Designing a minibinder for holo-[acyl-carrier-protein] synthase

The target, holo-[acyl-carrier-protein] synthase from Agaricomycetes: MLPLLMMRHRRIPRAKWKDCSNNQGKHWIEQSEEDIPPEKFNHSMIGYHLAISNSLCGMAMTQGERQKVTNIGLGIVQYTVEPRAQFIRSFTLSAHVAAQLTALELRSLENQSEGVMLRRLSILLALKDSYIRAIGQPIGFDYARLEFDVSSSQASGDGTPLTGWEFRVFTANLGVARGAQLVQEQYECVCAFYRGPSGETKFVWHQTPRELESWVQFINIDQMIKVIPKLTA

The starting binder and first reference: GRRSRFAADPDDDDVFALVIPHAESREELLELFDRIRERNPGDIREAFFELRDAKQDPDASDEERARALLDLLAALGLIDADQ

This is the structural model for those sequences.
């Protein structure tokens, strides 16, 4: 019964689409090549990346040709990292964190309040995660090969500008129920994607909620489960 | 609201993201992740844009917006499609 209802809802039978992957674990969707003009096929693929971080599942998607759809990623970094605020400075300057950052990036954290240090670190790590996940290099990639100069909105990999890349940075703020308590969780999120072979690296920094709604939807499942019966009443 | 899946500038209009809080445990979050991973991303994309269009259309009714949201939840595999 349920599977038939699911099939009736879906507009495209499974036999008409194909989930593709490469040896780097990147996934994209192709529709059947039957009777699809080559020009339309090359721009009809759908790239996607799923990410998980603590209390948050994220999905980023794009449509286009192979090089675009295999180069989309989502980085999600929680602000509140253990150890908490009393250890932020020592954690931020630890050998483990220092190994992941360039000298320029480390300098951007120096002589800042602990809150600013934590936010800047979270953004830097989310930027690096988003790019690494976008190119399909999740294991063993040396984070220090990437340099993000946030103050000048520039990015490079192995000393070469990330030409044709775009990074969209936004926050997610959640109230998460933990027993009788409501715990506040904050995340820096970055969607990294490749637009094509030309153009300077582009950054879209924290947009207003209205601007963000044009391309990001926040879905609170616990809240939606409570509201669904009311939508029919 | 009606939208085009092939917007005039695919470089700027084709990128979108979903942020889905919550589960009380990592196991529940991983189950959510696995459910979404088994869905057709094309169906999710279409439902996303229908919801965005309904939210942005000042003439859309509350019922139209609610239906678009339910369609997205169904595309994500989070509810049954038999509303």
């Amino acid at each position: 019964m349920l599977p038939l209802l699911m099939m009736r809802h879906r507009r495209i039978p499974r036999a008409k689409w194909k989930d593709c992957s490469n040896n780097q674990g990147k996934h994209w969707i192709e529709q059947s090549e039957e009777d699809i003009p080559p020009e339309k096929f090359n721009h009809s693929m759908i790239g996607y990346h799923l990410a998980i971080s603590n209390s948050l599942c994220g999905m980023a998607m794009t449509q286009g040709e192979r090089q675009k759809v295999t180069n989309i990623g989502l980085g999600i970094v929680q602000y509140t990292v253990e150890p908490r605020a009393q250890f932020i400075r020592s954690f931020t300057l630890s050998a483990h964190v220092a190994a992941q950052l360039t000298a320029l990036e480390l300098r951007s954290l120096e002589n800042q309040s602990e809150g600013v240090m934590l936010r800047r670190l979270s953004i830097l790590l989310a930027l690096k995660d988003s790019y690494i996940r976008a190119i399909g290099q999740p294991i063993g990639f040396d984070y220090a090969r990437l340099e993000f100069d946030v103050s000048s909105s520039q990015a490079s990999g192995d000393g070469t500008p990330l030409t044709g890349w775009e990074f969209r940075v936004f926050t997610a703020n959640l109230g998460v129920a933990r027993g009788a308590q409501l715990v506040q969780e904050q995340y820096e999120c970055v969607c990294a994607f490749y637009r094509g072979p030309s153009g300077e690296t582009k950054f879209v920094w924290h947009q207003t909620p209205r601007e963000l709604e044009s391309w990001v939807q926040f879905i609170n499942i616990d809240q939606m489960i409570k509201v669904i019966p009311k939508l029919t009443a | 609201g009606r939208r085009s899946r092939f917007a005039a500038d695919p470089d700027d209009d084709d990128v979108f993201a979903l942020v889905i809080p919550h589960a009380e445990s990592r196991e529940e979050l991983l189950e959510l992740f696995d459910r979404i991973r088994e869905r057709n991303p094309g169906d999710i994309r279409e439902a996303f844009f229908e919801l965005r269009d309904a939210k942005q259309d000042p003439d859309a009714s509350d019922e139209e917006r609610a239906r678009a949201l339910l369609d997205l939840l169904a595309a994500l595999g989070l509810i049954d499609a038999d509303q």

All structures and binding outcomes here are computed predictions, not measurements.

In the binder, loop residue D14 touches the target's Q63 and forms a salt bridge with its K68, while L29 in helix 1 meets its I52 and S55. What would you expect D14E with L29M to do to binding? Probably nothing, and the reference stays. M29 adds target L56 and C57, but the salt bridge goes and binder F33 loses C57, so gains and losses may cancel.

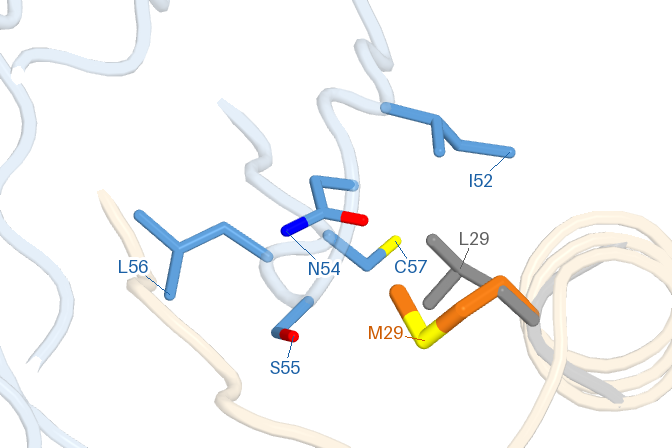
L29M beside target I52, S55, L56 and C57, with the old side chain gray, the new one orange and target residues blue. Dashes in these pictures mark polar contacts in a single prediction; the text goes by what most predictions agree on, which may be fewer bonds.

The binder's loop residue N40 rests against target W17. Does N40K retain, exceed or fall short of the reference's predicted binding? It falls short. K40 finds no lasting contact, and binder P41 loses target M59. A long, charged side chain may fit here less well than compact, neutral asparagine.

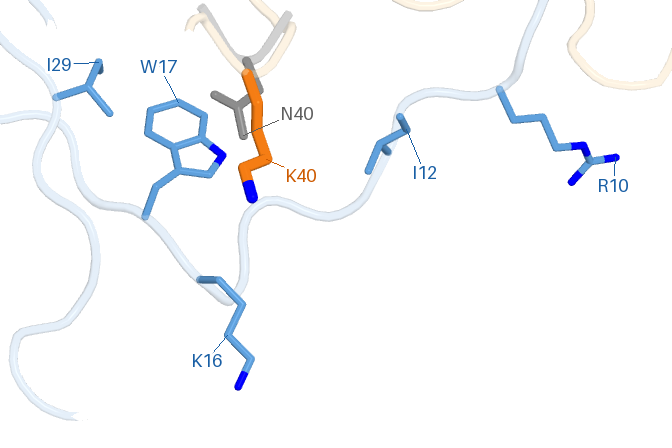
N40K near target R10, K16 and W17.

Binder K55 in helix 2 hydrogen-bonds to target Q217, and A66 in helix 3 touches target L231. Is K55E with A66S likely to make the binder stickier? No, likely far less sticky. E55 keeps the hydrogen bond, but S66 only grazes L231. An acid near target E213, a polar group beside leucine, or both could be responsible.

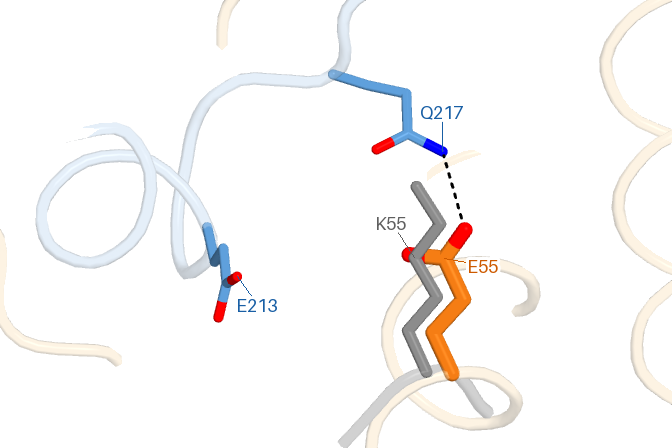
K55E with target E213 and Q217.

F16, in the binder's strand, pairs its backbone with target M61 and packs against M61 and W215. Binder G42 in helix 2 just brushes target I29 and I46. Does F16V with G42F give a tighter or looser predicted binder? Tighter, and it becomes the reference. The pose shifts, V16 keeps M61 but leaves W215, and F42 lies against target Q31 and I46. Valine suits strands and phenylalanine adds nonpolar surface, so either may help.

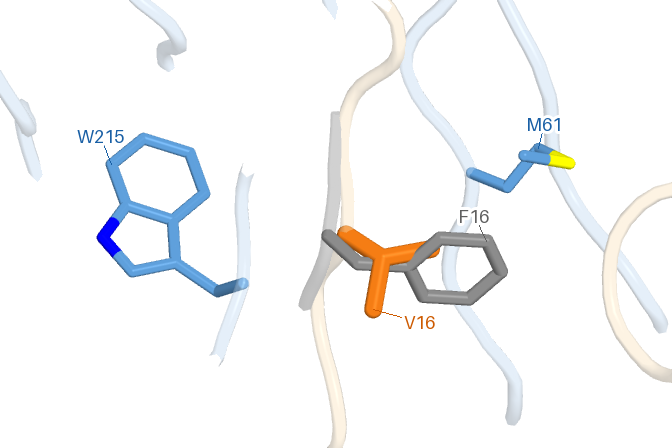
F16V with target M61 and W215.

In this new reference, binder N40 still touches target W17. Does N40K now push predicted affinity up or down? Down. K40 keeps W17 this time, and binder D13 even gains a salt bridge to target R168. Losing W17 therefore cannot explain both results, and the contacts leave the cause open.

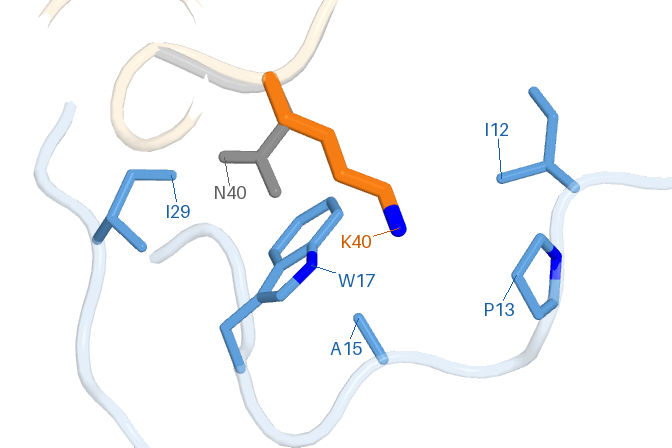
N40K near target I12, W17 and I29.

Along the binder's strand, A17 pairs with target W215 and Q217, L18 pairs with target M59 and touches M61, and P21 touches target L174 and N220. What should A17V, L18V and P21I together do to binding? Probably strengthen it, and all are carried forward. The strand slides by one residue: V17 now pairs with M61, V18 with W215 and Q217, and I21 with target C57. V18 also nestles among target A60, L74 and C191. Branched side chains favor strands, and removing proline frees a backbone NH, which may support the new alignment.

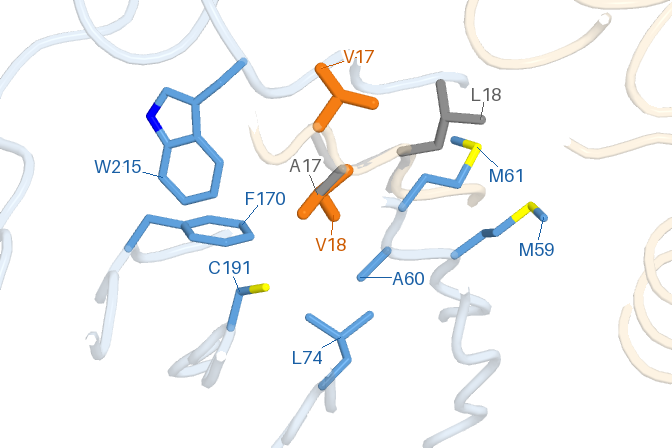
L18V and A17V among target A60, M61, L74, C191 and W215.

The binder's loop residue F6 has no stable contact with the target. Does F6L retain, exceed or fall short of the reference's predicted binding? It retains it, and the reference stays. L6 is equally uninvolved, which probably explains the tie.

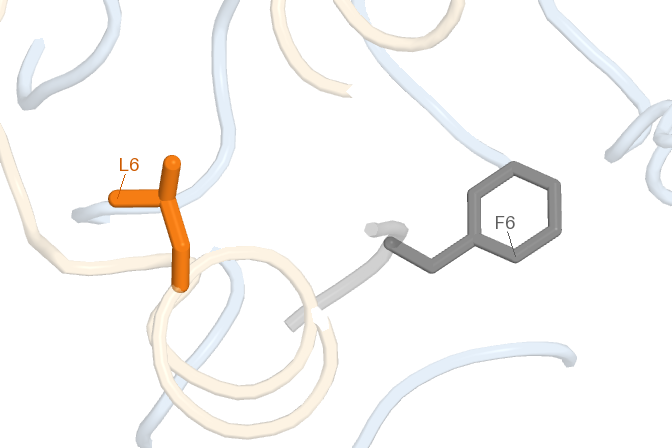
F6L, with the old binder laid onto the new pose and no target residue close enough to draw.

In binder helix 3, L69 lies against target M224 and L76 grazes target I219. Is L69R with L76E likely to make the binder stickier? No, likely much less sticky. R69 still meets M224, but E76 loses contact and the pose shifts, with binder V16 taking target M61 back from V17. Charges probably suit this nonpolar surface poorly and may also disturb the binder's fold.

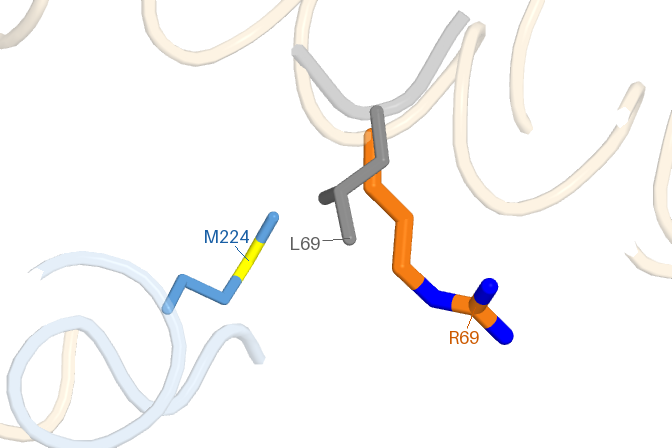
L69R beside target M224.

Neither R3 in a binder loop nor R67 in helix 3 holds on to the target. Is the variant with R3Y and R67Y predicted to be tighter or looser? Neither; it roughly matches the reference, which stays. Y3 remains free and Y67 only skims target L4 and L231, probably too lightly to matter.

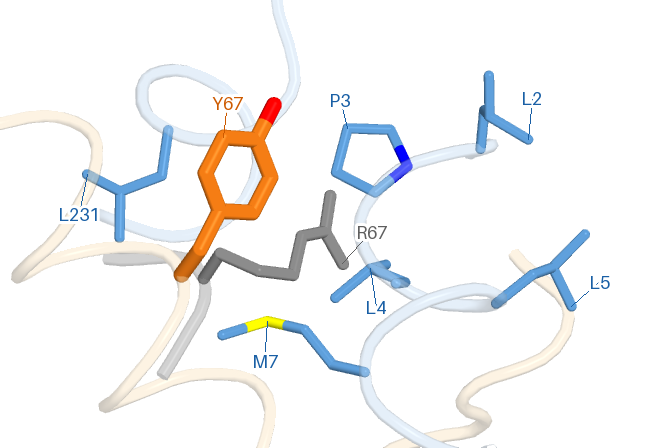
R67Y near target L4 and L231.

H22, at the end of the binder's strand, touches target S55, L56, L174, V176 and N220, hydrogen-bonds to N220, and pairs its backbone with I219 and I221. Does H22S push predicted affinity up or down? Up, giving a new reference. S22 keeps only L174 and the backbone pairing, while binder I21 gains packing against target C57 and binder E24 against target V176. A smaller side chain may relieve crowding and let its neighbors settle.

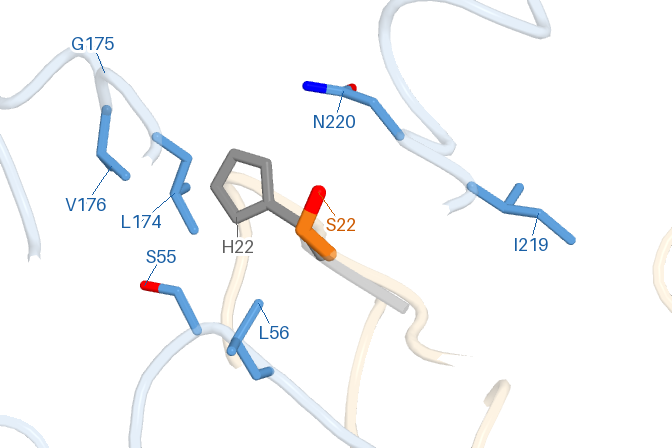
H22S among target S55, L56, L174, V176 and N220.

The binder's loop residue E24 touches target V176 and the like-charged D222, and its backbone hydrogen-bonds to R178 and D222. Binder L30 in helix 1 meets target I52, while loop residue R39 has no steady partner. What would you expect from E24I, L30N and R39K together? Probably weaker binding. I24 keeps only packing on D222, N30 hardly reaches I52, and K39 stays free. The lost hydrogen bonds and packing may outweigh any relief from charge repulsion.

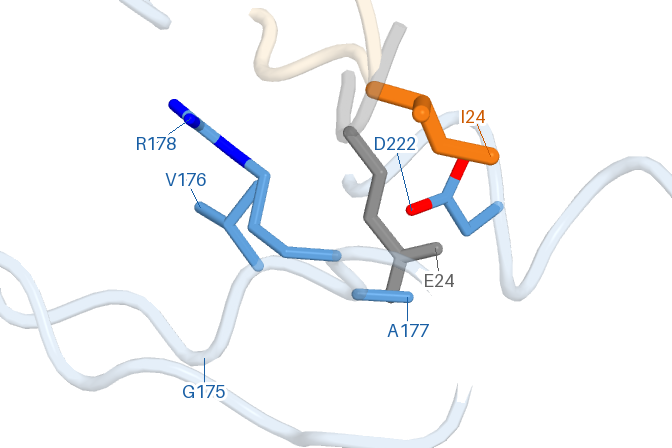
E24I near target V176, R178 and D222.

Binder L76 lightly touches target I219, and L78 in the following loop rests on target I221. Does L76G with L78Y retain, exceed or fall short of the reference's predicted binding? It falls short. Y78 keeps I221, but G76 touches nothing steadily, and binder L30 and F33 lose target I52 and A51, respectively. Glycine may loosen helix 3, though tyrosine could also contribute.

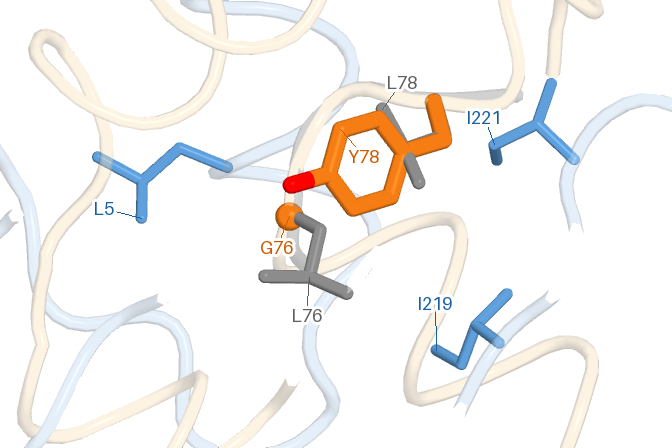
L78Y and L76G near target L5, I219 and I221.

E28 in binder helix 1 sits near another acid, target D222. Is E28F likely to make the binder stickier? No, likely unchanged, so the reference stays. The like-charge pairing disappears, but F28 only brushes target I221 and I225, and the pose shifts, altering the strand's pairing. Any benefit may be too small or offset.

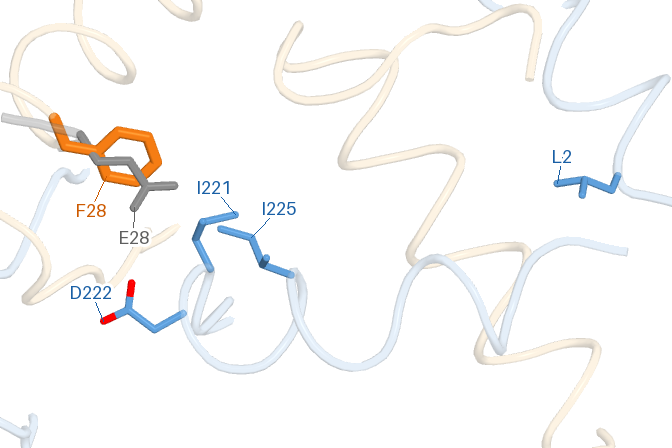
E28F near target I221, D222 and I225.

The binder's loop residue A23 pairs its backbone with target S55, L29 lies on target I52 and S55 through C57, and F48 in helix 2 covers target W215, V216 and Q217. Do A23S, L29Y and F48S give a tighter or looser predicted binder? Far looser. The pose shifts, and although S23 hydrogen-bonds to target D222 and Y29 to the backbone of S55 through C57, S48 scarcely reaches Q217. Losing the aromatic cover is a plausible cause, though it is not tested alone.

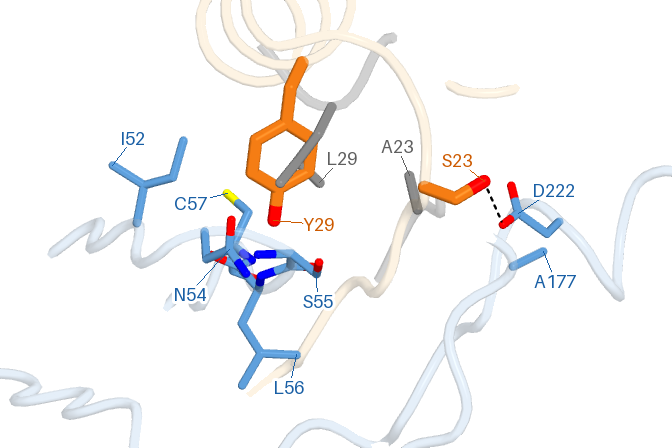
L29Y and A23S near target I52, S55, L56, C57 and D222.

Binder L78 rests on target I221. Does L78F alone push predicted affinity up or down? Neither direction, it seems, and the reference stays. F78 keeps I221 and adds target L4, suggesting that a ring fits here but offers little.

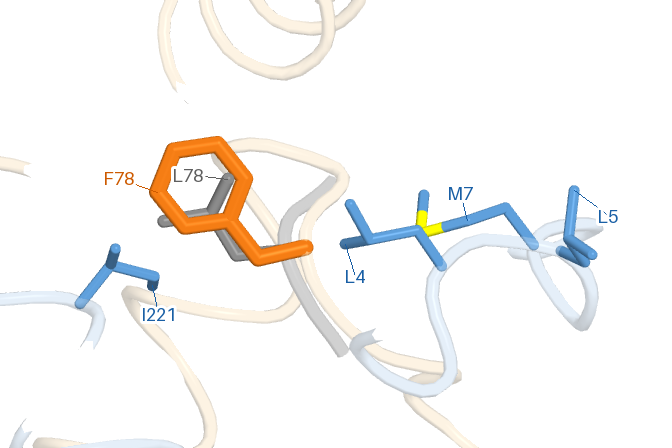
L78F with target L4 and I221.

In a binder loop, D11 has no steady partner and D13 grazes target R168. Binder R52 in helix 2 touches target S214 and hydrogen-bonds to its backbone. What should D11A, D13E and R52G do to binding? Probably nothing, so the reference stays. A11 remains free and G52 loses S214, while E13 hydrogen-bonds to target H43 and touches G64. New loop contacts may compensate for the loss.

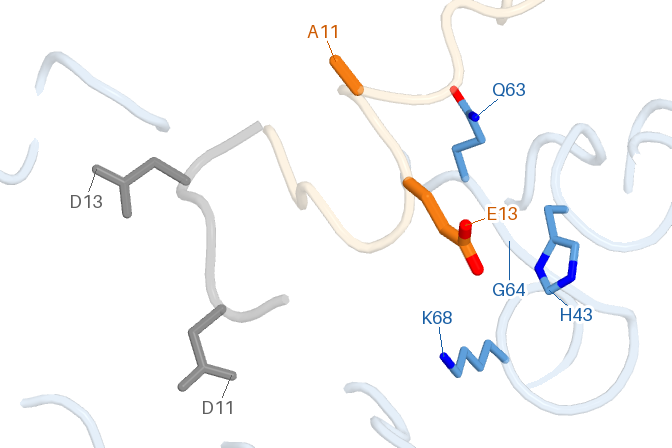
D13E and D11A near target H43, Q63 and G64, with the old binder laid onto the new pose.

The best design carries F16V, A17V, L18V, P21I, H22S and G42F, and is predicted to bind far better than the start, with a confidently modelled interface.

Its sequence: GRRSRFAADPDDDDVVVVVIISAESREELLELFDRIRERNPFDIREAFFELRDAKQDPDASDEERARALLDLLAALGLIDADQ

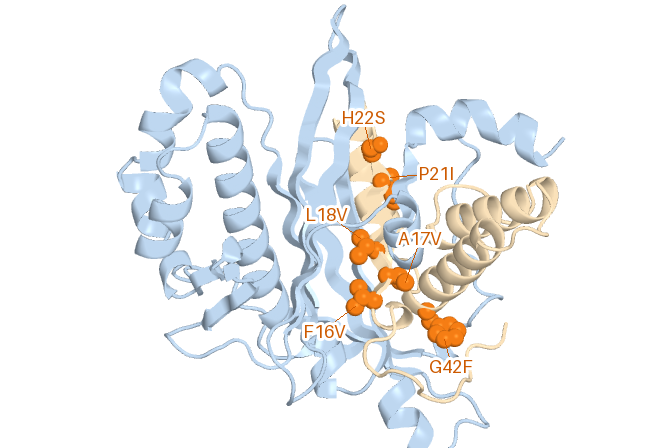
The final complex, with the target pale blue, the binder pale orange and side chains that differ from the start as orange spheres.

The predictions favor a binder strand that pairs with target C57 to M61 on one side and W215 to I221 on the other. Branched nonpolar side chains suit binder positions 16 to 21, and serine does better than histidine at 22. Around this strand, the favored design keeps hydrophobic residues at binder 29, 30 and 33 against target I52 and its neighbors, phenylalanine at 42 against target I46 and at 48 against target W215 to Q217, and a nonpolar helix 3 face toward target I219, I228 and L231. Binder N40 and K55 look worth keeping, the latter forming a salt bridge with target E213.

The predictions disfavor lysine at binder 40. With less certainty, because the replacements come in groups, they also argue against an acid at 55, polar or charged residues at 30, 48, 66, 69 and 76, and glycine at 76. Adding aromatic rings at the fringe, at binder 28, 67 or 78, brings no predicted gain.